Side-chain swaps in an antibody Fv against a DUF167 protein

The target, a DUF167 domain-containing protein from Candidatus Binatus sp.: MTDPPNRRERAKPNDPSWMRIGVGEIVIDVSAQPRSSRRGVVRAGPQGLVIAVNSAPEKGKANDELIDYLADELRIPRAAIMMIRGATSRKKIIRIITHEPTRIAARLTRISNPE

The starting Fv: VH: QVQLQQSGAEVKKPGESLKISCEASGYTSILDLIGWVRQMPGKGLEWMGIIGIYYGLTRYSPPFQGQVTITADRSITTAYLEWSSLKASDTAMYYCARLERREIGYVMDPWGQGTLVTVSS VL: DIQMTQSPDSLAVSLGERATINCESSQTLVFFNFGLDALAWYQQKPGQPPKLLISWASTRESGVPDRFSGSGSGTSFTLTISSLQAEDVAVYYCQQDLFLPFTFGQGTRLEIK

In silico complex, binder last:
Amino acid sequence: MTDPPNRRERAKPNDPSWMRIGVGEIVIDVSAQPRSSRRGVVRAGPQGLVIAVNSAPEKGKANDELIDYLADELRIPRAAIMMIRGATSRKKIIRIITHEPTRIAARLTRISNPE
Amino acid sequence: QVQLQQSGAEVKKPGESLKISCEASGYTSILDLIGWVRQMPGKGLEWMGIIGIYYGLTRYSPPFQGQVTITADRSITTAYLEWSSLKASDTAMYYCARLERREIGYVMDPWGQGTLVTVSS
Amino acid sequence: DIQMTQSPDSLAVSLGERATINCESSQTLVFFNFGLDALAWYQQKPGQPPKLLISWASTRESGVPDRFSGSGSGTSFTLTISSLQAEDVAVYYCQQDLFLPFTFGQGTRLEIK
């Protein structure tokens, strides 16, 4: 299930500037688009993984929806997702705690390239 | 306060196996990471690899992949560095350190006292 | 892997004088869009394990004397000791913690002239 050590130490195809794969964690650079009629990944690029949410940005509503969206897409508990920077900004750093970092990274890569 | 205690110095011959330890005490968490660093005599620090104690997930620096094995026993919060067949070129000081997660990145703090491994015929 | 190169390899400085150690990375160490660099400095005195001095290129760790300062960003970083003391005789290492595997510079040996 897990990747062999050192064969995947650097990011691979779609190695996004917006994702860092650690040991027991993944850190992602996210840009939120609140008040959107769409919900989900809009695009991914050097300025981060851009995720649209329906909620307004006030009082953490957009943040809550963003975390819920990621938890649902990655099939992980909400408690595993931490917003470590950017609570009052569209630009955010999000830490995902996981004992399966390779699986989570692959999932993030897939949702960043919608078919 | 986390403290790291390493096992004592070792004198070995080429071809012998060896397993040295790094025991963490004080506050620890399921997210604690232990890294291993080699310092050959008169040389600089070389990052060897890292292990998450709880799940046993590892990442190695490429020169050390396949050359050593890093393991952990979470029940006693101990990480290990193991050779199946020592070479004279494995003679070095070996440090363990906790990788403390910062808001961004990691720092190595604290460090163990070091384990001197001498491999000679 | 990110290569870390320090200069000079060794340096002799008179007591009370300024010591300057440089570190270059093979790629930028800026963490995402937040203007922080994933660069740390370590001090290793003779016979001792390394000790963390500076994180994020310029943040002095608790208990580290004010004469130590870090500066720089991107790919070029500097550790400065503003007034060298006898206890500062050590080897100094920079280290990147942006991408695994983390890597150290080769070290700079600092001596009293």
């Amino acid at each position: 299930m897990t990747d062999p050590p050192n064969r995947r130490e650097r990011a691979k195809p779609n190695d996004p500037s917006w994702m860092r794969i650690g040991v027991g964690e993944i850190v992602i650079d996210v840009s939120a688009q609140p008040r959107s009629s769409r919900r989900g990944v809009v695009r991914a690029g050097p300025q981060g993984l851009v995720i649209a949410v329906n909620s307004a940005p006030e009082k953490g509503k957009a943040n809550d929806e963003l975390i819920d969206y990621l938890a649902d897409e990655l099939r992980i508990p909400r408690a595993a997702i931490m917003m470590i920077r950017g609570a009052t900004s569209r630009k955010k750093i999000i830490r995902i705690i996981t004992h399966e970092p390779t699986r989570i990274a692959a999932r993030l890569t897939r949702i960043s390239n919608p078919e | 306060q986390v403290q790291l205690q390493q096992s004592g110095a070792e004198v070995k011959k080429p071809g012998e196996s060896l397993k040295i330890s790094c025991e963490a005490s004080g506050y620890t968490s399921i997210l604690d990471l232990i890294g291993w660093v080699r310092q050959m005599p008169g040389k600089g620090l070389e990052w060897m690899g890292i292990i998450g104690i709880y799940y046993g997930l590892t990442r190695y620096s490429p020169p050390f992949q396949g050359q050593v094995t890093i393991t952990a026993d979470r029940s006693i919060t101990t990480a290990y560095l193991e050779w199946s067949s020592l070479k004279a070129s494995d003679t070095a000081m070996y440090y363990c350190a906790r990788l403390e997660r910062r808001e961004i990145g990691y720092v190595m703090d604290p460090w163990g006292q070091g384990t001197l491994v001498t491999v000679s015929s | 892997d990110i290569q870390m190169t320090q200069s000079p390899d060794s340096l002799a400085v008179s007591l009370g004088e300024r010591a300057t150690i440089n570190c270059e990375s093979s790629q930028t160490l800026v963490f995402f869009n937040f203007g922080l660099d994933a660069l740390a400095w370590y001090q290793q005195k003779p016979g001792q394990p390394p000790k963390l001095l500076i994180s994020w290129a310029s943040t002095r760790e608790s208990g580290v004397p004010d004469r130590f300062s870090g500066s720089g960003s991107g790919t070029s970083f500097t550790l400065t000791i503003s007034s060298l003391q006898a206890e500062d005789v050590a080897v100094y290492y920079c280290q990147q913690d942006l991408f695994l595997p983390f890597t150290f510079g080769q070290g700079t040996r600092l001596e009293i002239k």

Binder residues carry H: or L: for the heavy or light chain, and target residues have no prefix. Numbering is sequential along each chain. All structures and outcomes here are computed predictions, which real binding may not follow.

The site is a set of strands and their adjoining loops. At the start, CDR-H2 lies against Val23, His99 and Pro101, while CDR-H3 forms salt bridges with Glu25 and Arg85. Phenylalanines from CDR-L1 cover the strand surface around Val27 and Ile93, and CDR-L3 rests on Arg20 and Gly22.

The first variant pairs L:F34S with L:L100G and ranks about level with the start. Serine trades the ring's packing on Arg85, Lys92 and Ile93 for a hydrogen bond to the Arg85 backbone, and glycine gives up the contact with Gly22. H:Arg59 gains a bond to the Ile21 backbone, so gains may offset losses. The start remains the running best.

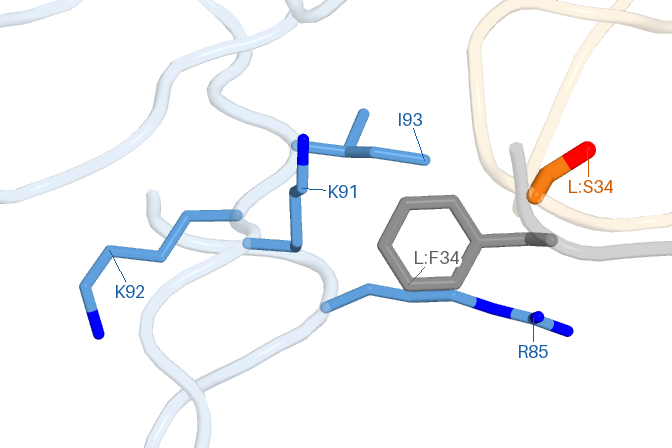
L:F34S near Arg85, Lys92 and Ile93, with the old side chain in gray, the new one in orange and target residues in blue. Dashes in these pictures mark polar contacts in a single prediction; the text counts only contacts that most of the models share.

L:F32G is predicted to improve binding and becomes the running best. The ring lay across Trp18, Val27, Ile28, Asp29 and Ile93, whereas glycine only grazes Asp29. The pose shifts, however, and neighboring L:Phe31 picks up Trp18, Met19 and Ile28. The two rings were probably competing for a patch that one fills better alone.

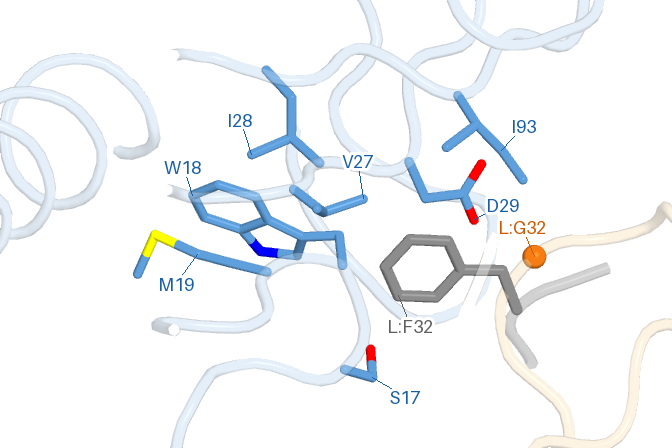
L:F32G beside Trp18, Val27, Ile28, Asp29 and Ile93.

With H:Y55F and H:L57D, predicted affinity is essentially unchanged, and neither is kept. Phenylalanine sits on His99 as tyrosine did, suggesting the hydroxyl matters little. Aspartate loses leucine's contacts with His99 and Pro101 but hydrogen-bonds to the Gly24 backbone, perhaps an even exchange.

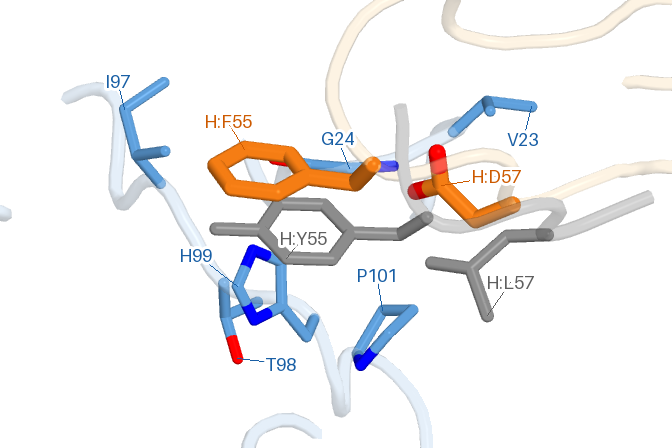
H:L57D and H:Y55F near Gly24, His99 and Pro101.

H:Y55W together with L:F99W ranks higher, and both carry forward. H:Trp55 extends beyond His99 to Gly24, Ile97 and Thr98, and L:Trp99 adds Met19 to the old contacts with Asp15 and Arg20. H:Tyr106 also gains a hydrogen bond to Arg20. The broader rings plausibly cover more surface, though their contributions cannot be separated.

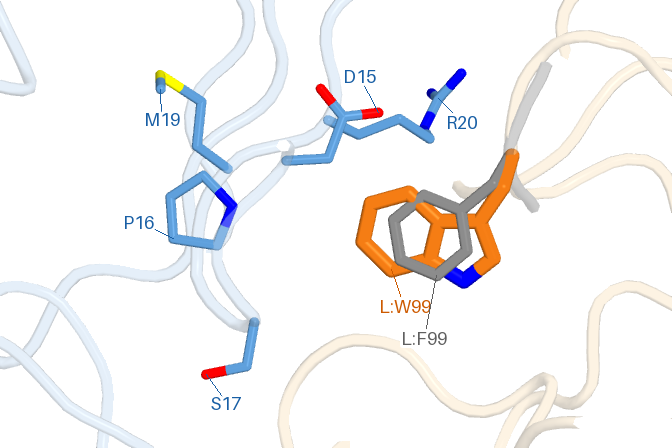
L:F99W beside Asp15, Met19 and Arg20.

Combining H:G52N and L:F34R is predicted to stabilize the complex, giving a new running best. Where glycine hardly reached Val23, asparagine nestles against it and hydrogen-bonds to its backbone. L:Arg34 only brushes Arg85 and Lys91, abandoning the ring's packing on that basic stretch. As the pose shifts, H:Arg101 loses its own bond to the Val23 backbone, H:Leu57 reaches Val23, and H:Glu103 replaces H:Arg102 in a backbone bond to Arg95. The asparagine is an attractive explanation, but it is not tested alone.

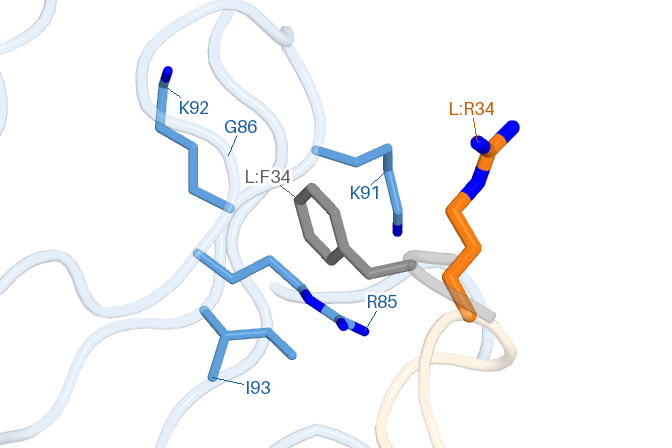
L:F34R near Arg85, Lys91, Lys92 and Ile93.

The variant with H:W55N and L:N33W is a far poorer predicted binder and is dropped. H:Trp55 spanned Gly24 and Ile97 through His99, while L:Asn33 just skimmed Pro46. No reliable pose emerges, so the new contacts are unknown. Losing the broad ring, crowding CDR-L1, or both could be responsible.

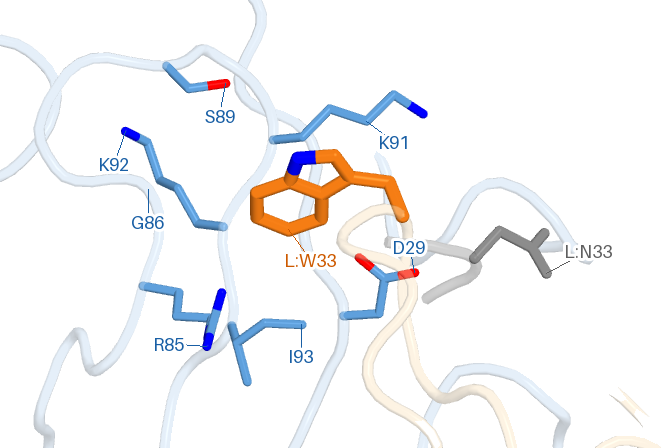
L:N33W with Asp29, Arg85, Lys91 and Ile93.

On its own, H:L57A ranks far lower. Leucine bridged Val23, His99 and Pro101, and alanine scarcely reaches even Val23. The pose moves, and backbone hydrogen bonds from H:Arg59 to Ile21 and from H:Ile104 to Arg20 disappear. Since aspartate was tolerated in an earlier setting, the likely need is a side chain long enough to engage these loops, by packing or by hydrogen bonding. Leucine stays.

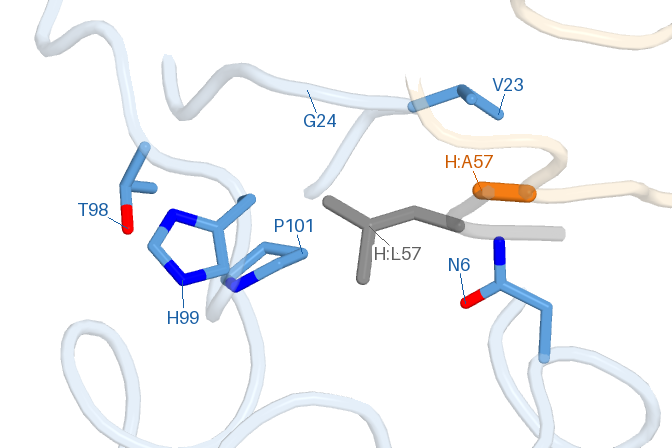
H:L57A facing Val23, His99 and Pro101.

H:I30L with H:D32Y leaves the ranking about where it was, and the running best stands. Neither position holds a steady target contact before or after. Nearby, H:Leu31 lets go of Ile97 and H:Leu33 of Val23, apparently at little cost.

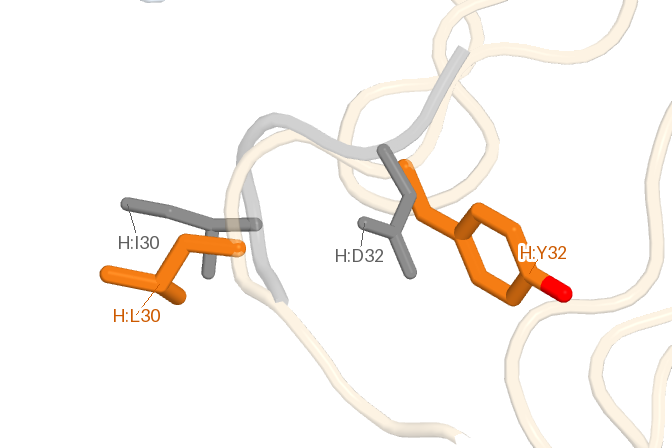
H:I30L and H:D32Y, with no target residue close enough to draw.

Predicted affinity is much lower for H:L57F plus L:N33R, so both are discarded. A rigid ring may not fit where leucine met Val23, His99 and Pro101, and arginine brings length and charge to a position that only skirted Pro46. Without a trustworthy pose, this is conjecture. Both replacements of L:Asn33 accompany a steep drop, but each has a partner that could explain it.

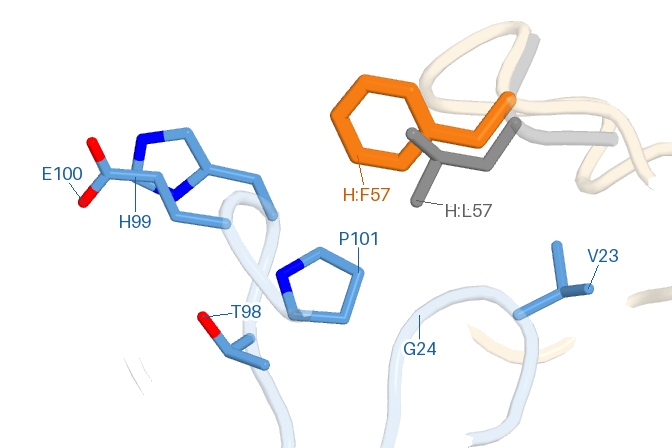
H:L57F near Val23, His99 and Pro101.

L:L36I is predicted to impair binding and is not retained. Isoleucine packs against Arg85, which leucine hardly met, but H:Ile104 loses Ile93 and its backbone bond to Arg20, and H:Asn52 loses its packing on Val23. Branching closer to the main chain may nudge the neighboring loops, costing more than the new contact earns.

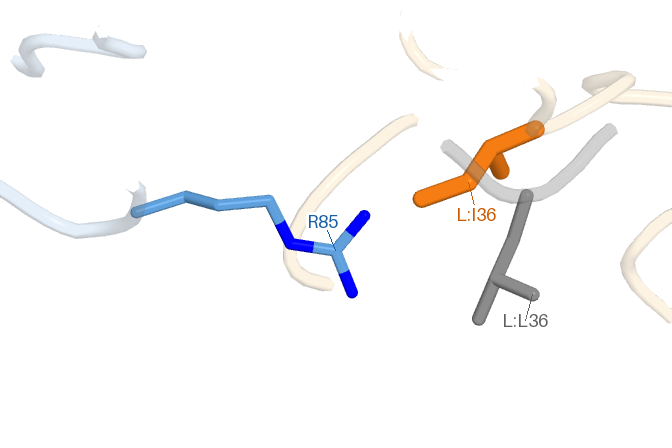
L:L36I beside Arg85.

H:R101Y with L:F31I ranks far below the running best and is set aside. Tyrosine cannot reproduce the arginine's salt bridge to Glu25, although it removes a positive charge near Arg95. Isoleucine lacks the flat face that L:Phe31 spread over Trp18, Met19, Val27 through Asp29, and Ile93. Either loss could matter, and the variant yields no dependable pose to distinguish them.

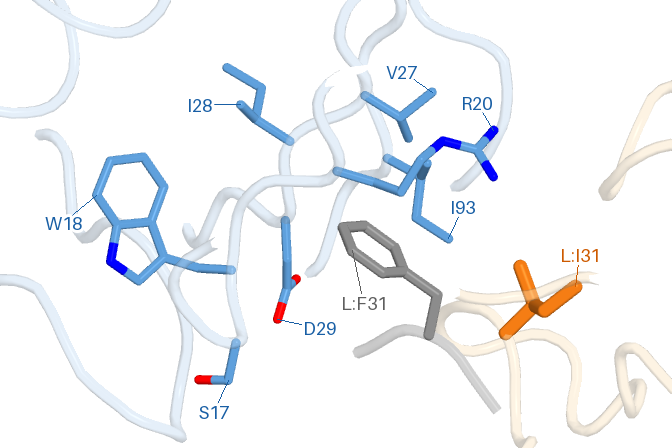
L:F31I overlaid on the earlier design's pose, near Trp18, Val27, Ile28 and Ile93.

Together, H:E103R and L:G35L are predicted to destabilize the complex, and neither carries forward. The backbone bond from H:103 to Arg95 survives, but its salt bridge with Arg85 becomes a close approach of two positive charges. Leucine adds packing on Arg85 and Ile93, where glycine offered almost none. Repulsion is the likelier culprit, though losing glycine's flexibility could contribute.

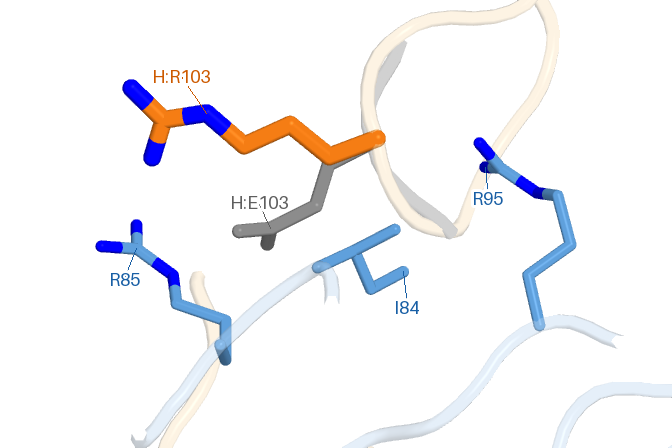
H:E103R near Ile84, Arg85 and Arg95.

The pair H:N52L and H:I104D makes a poorer predicted binder, leaving the running best in place. Leucine still touches Val23, but its side chain cannot hydrogen-bond to the backbone. Aspartate gains a salt bridge with Arg85 while giving up isoleucine's packing on Ile93 and backbone bond to Arg20. The new charge pair seems not to repay these losses.

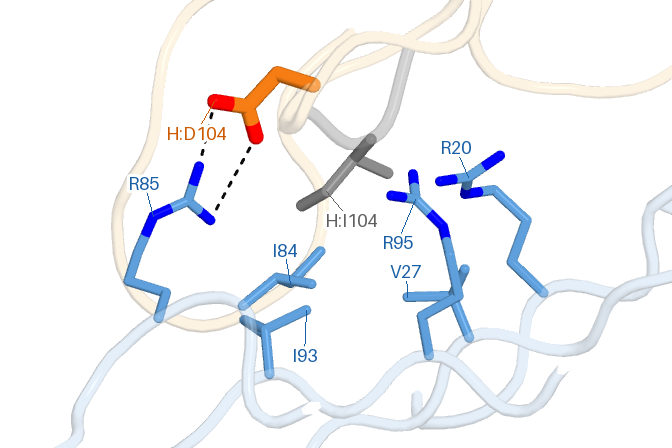
H:I104D among Arg20, Arg85 and Ile93.

H:R59L with L:Q27I is predicted to impair binding severely and is also left behind. Leucine trades arginine's bond to the Ile21 backbone for contact with Val23, and L:Ile27 reaches Pro13, where glutamine had no steady partner. The pose shifts, H:Asn52 and H:Leu57 stop packing on Val23, and H:Ile104 loses its bond to Arg20. Either new hydrophobic contact may draw the Fv out of register.

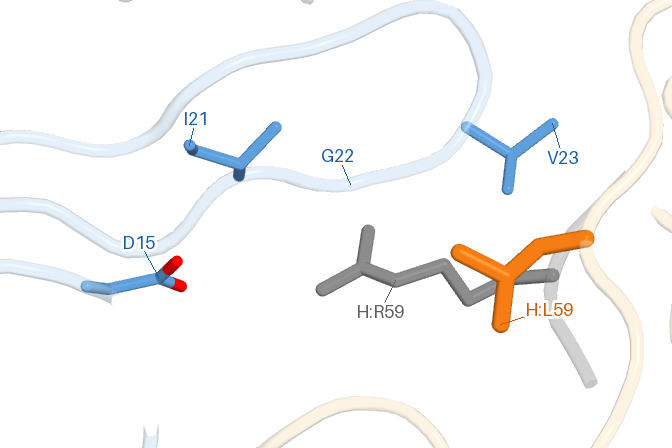
H:R59L near Ile21, Gly22 and Val23.

L:F31Y ranks lower, so phenylalanine stays. Tyrosine keeps Val27 and Ile93 and gains Arg20, but leaves Trp18, Met19, Ile28 and Asp29. Both H:Ile104 and L:Leu98 lose their backbone bonds to Arg20. The hydroxyl probably cannot be accommodated where phenylalanine sat, displacing the ring.

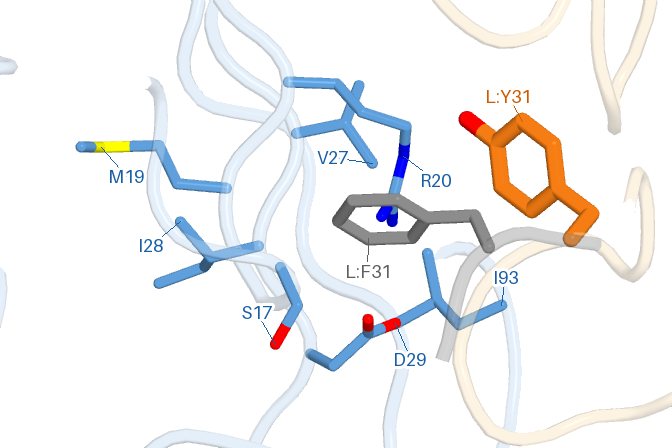
L:F31Y near Met19, Arg20, Val27 and Ile93.

The best design overall carries H:G52N, H:Y55W, L:F32G, L:F34R and L:F99W. It ranks far above the start, and its interface is modelled with confidence.

Its sequence: VH: QVQLQQSGAEVKKPGESLKISCEASGYTSILDLIGWVRQMPGKGLEWMGIINIYWGLTRYSPPFQGQVTITADRSITTAYLEWSSLKASDTAMYYCARLERREIGYVMDPWGQGTLVTVSS VL: DIQMTQSPDSLAVSLGERATINCESSQTLVFGNRGLDALAWYQQKPGQPPKLLISWASTRESGVPDRFSGSGSGTSFTLTISSLQAEDVAVYYCQQDLWLPFTFGQGTRLEIK

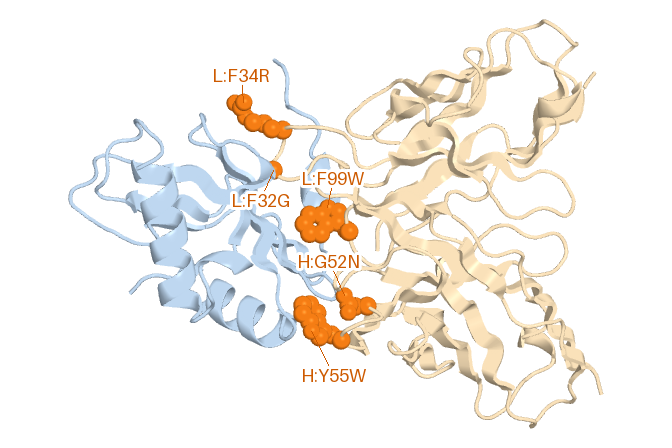
The whole final complex, with the target in pale blue, the binder in pale orange and side chains that differ from the start as orange spheres.

For this target, the predictions favor phenylalanine at L:31 on the patch around Trp18, Val27 and Ile93, with glycine at L:32 leaving it room, and leucine at H:57 bridging Val23, His99 and Pro101. Single swaps support these choices, as they do leucine at L:36. Paired swaps point, less directly, to tryptophans at H:55 and L:99, hydrogen-bond donors at H:52 and H:59 for the Val23 and Ile21 backbone, and isoleucine at H:104 against Ile93. They also favor complementary charges, with H:Arg101 facing Glu25 and H:Glu103 facing Arg85.

The predictions argue against trimming H:57 to alanine, adding a hydroxyl at L:31, and probably a positive charge at H:103 or bulk at L:33. Extra contact with Arg85 is no gain in itself, and variants that lose the backbone bond between H:104 and Arg20 consistently rank lower.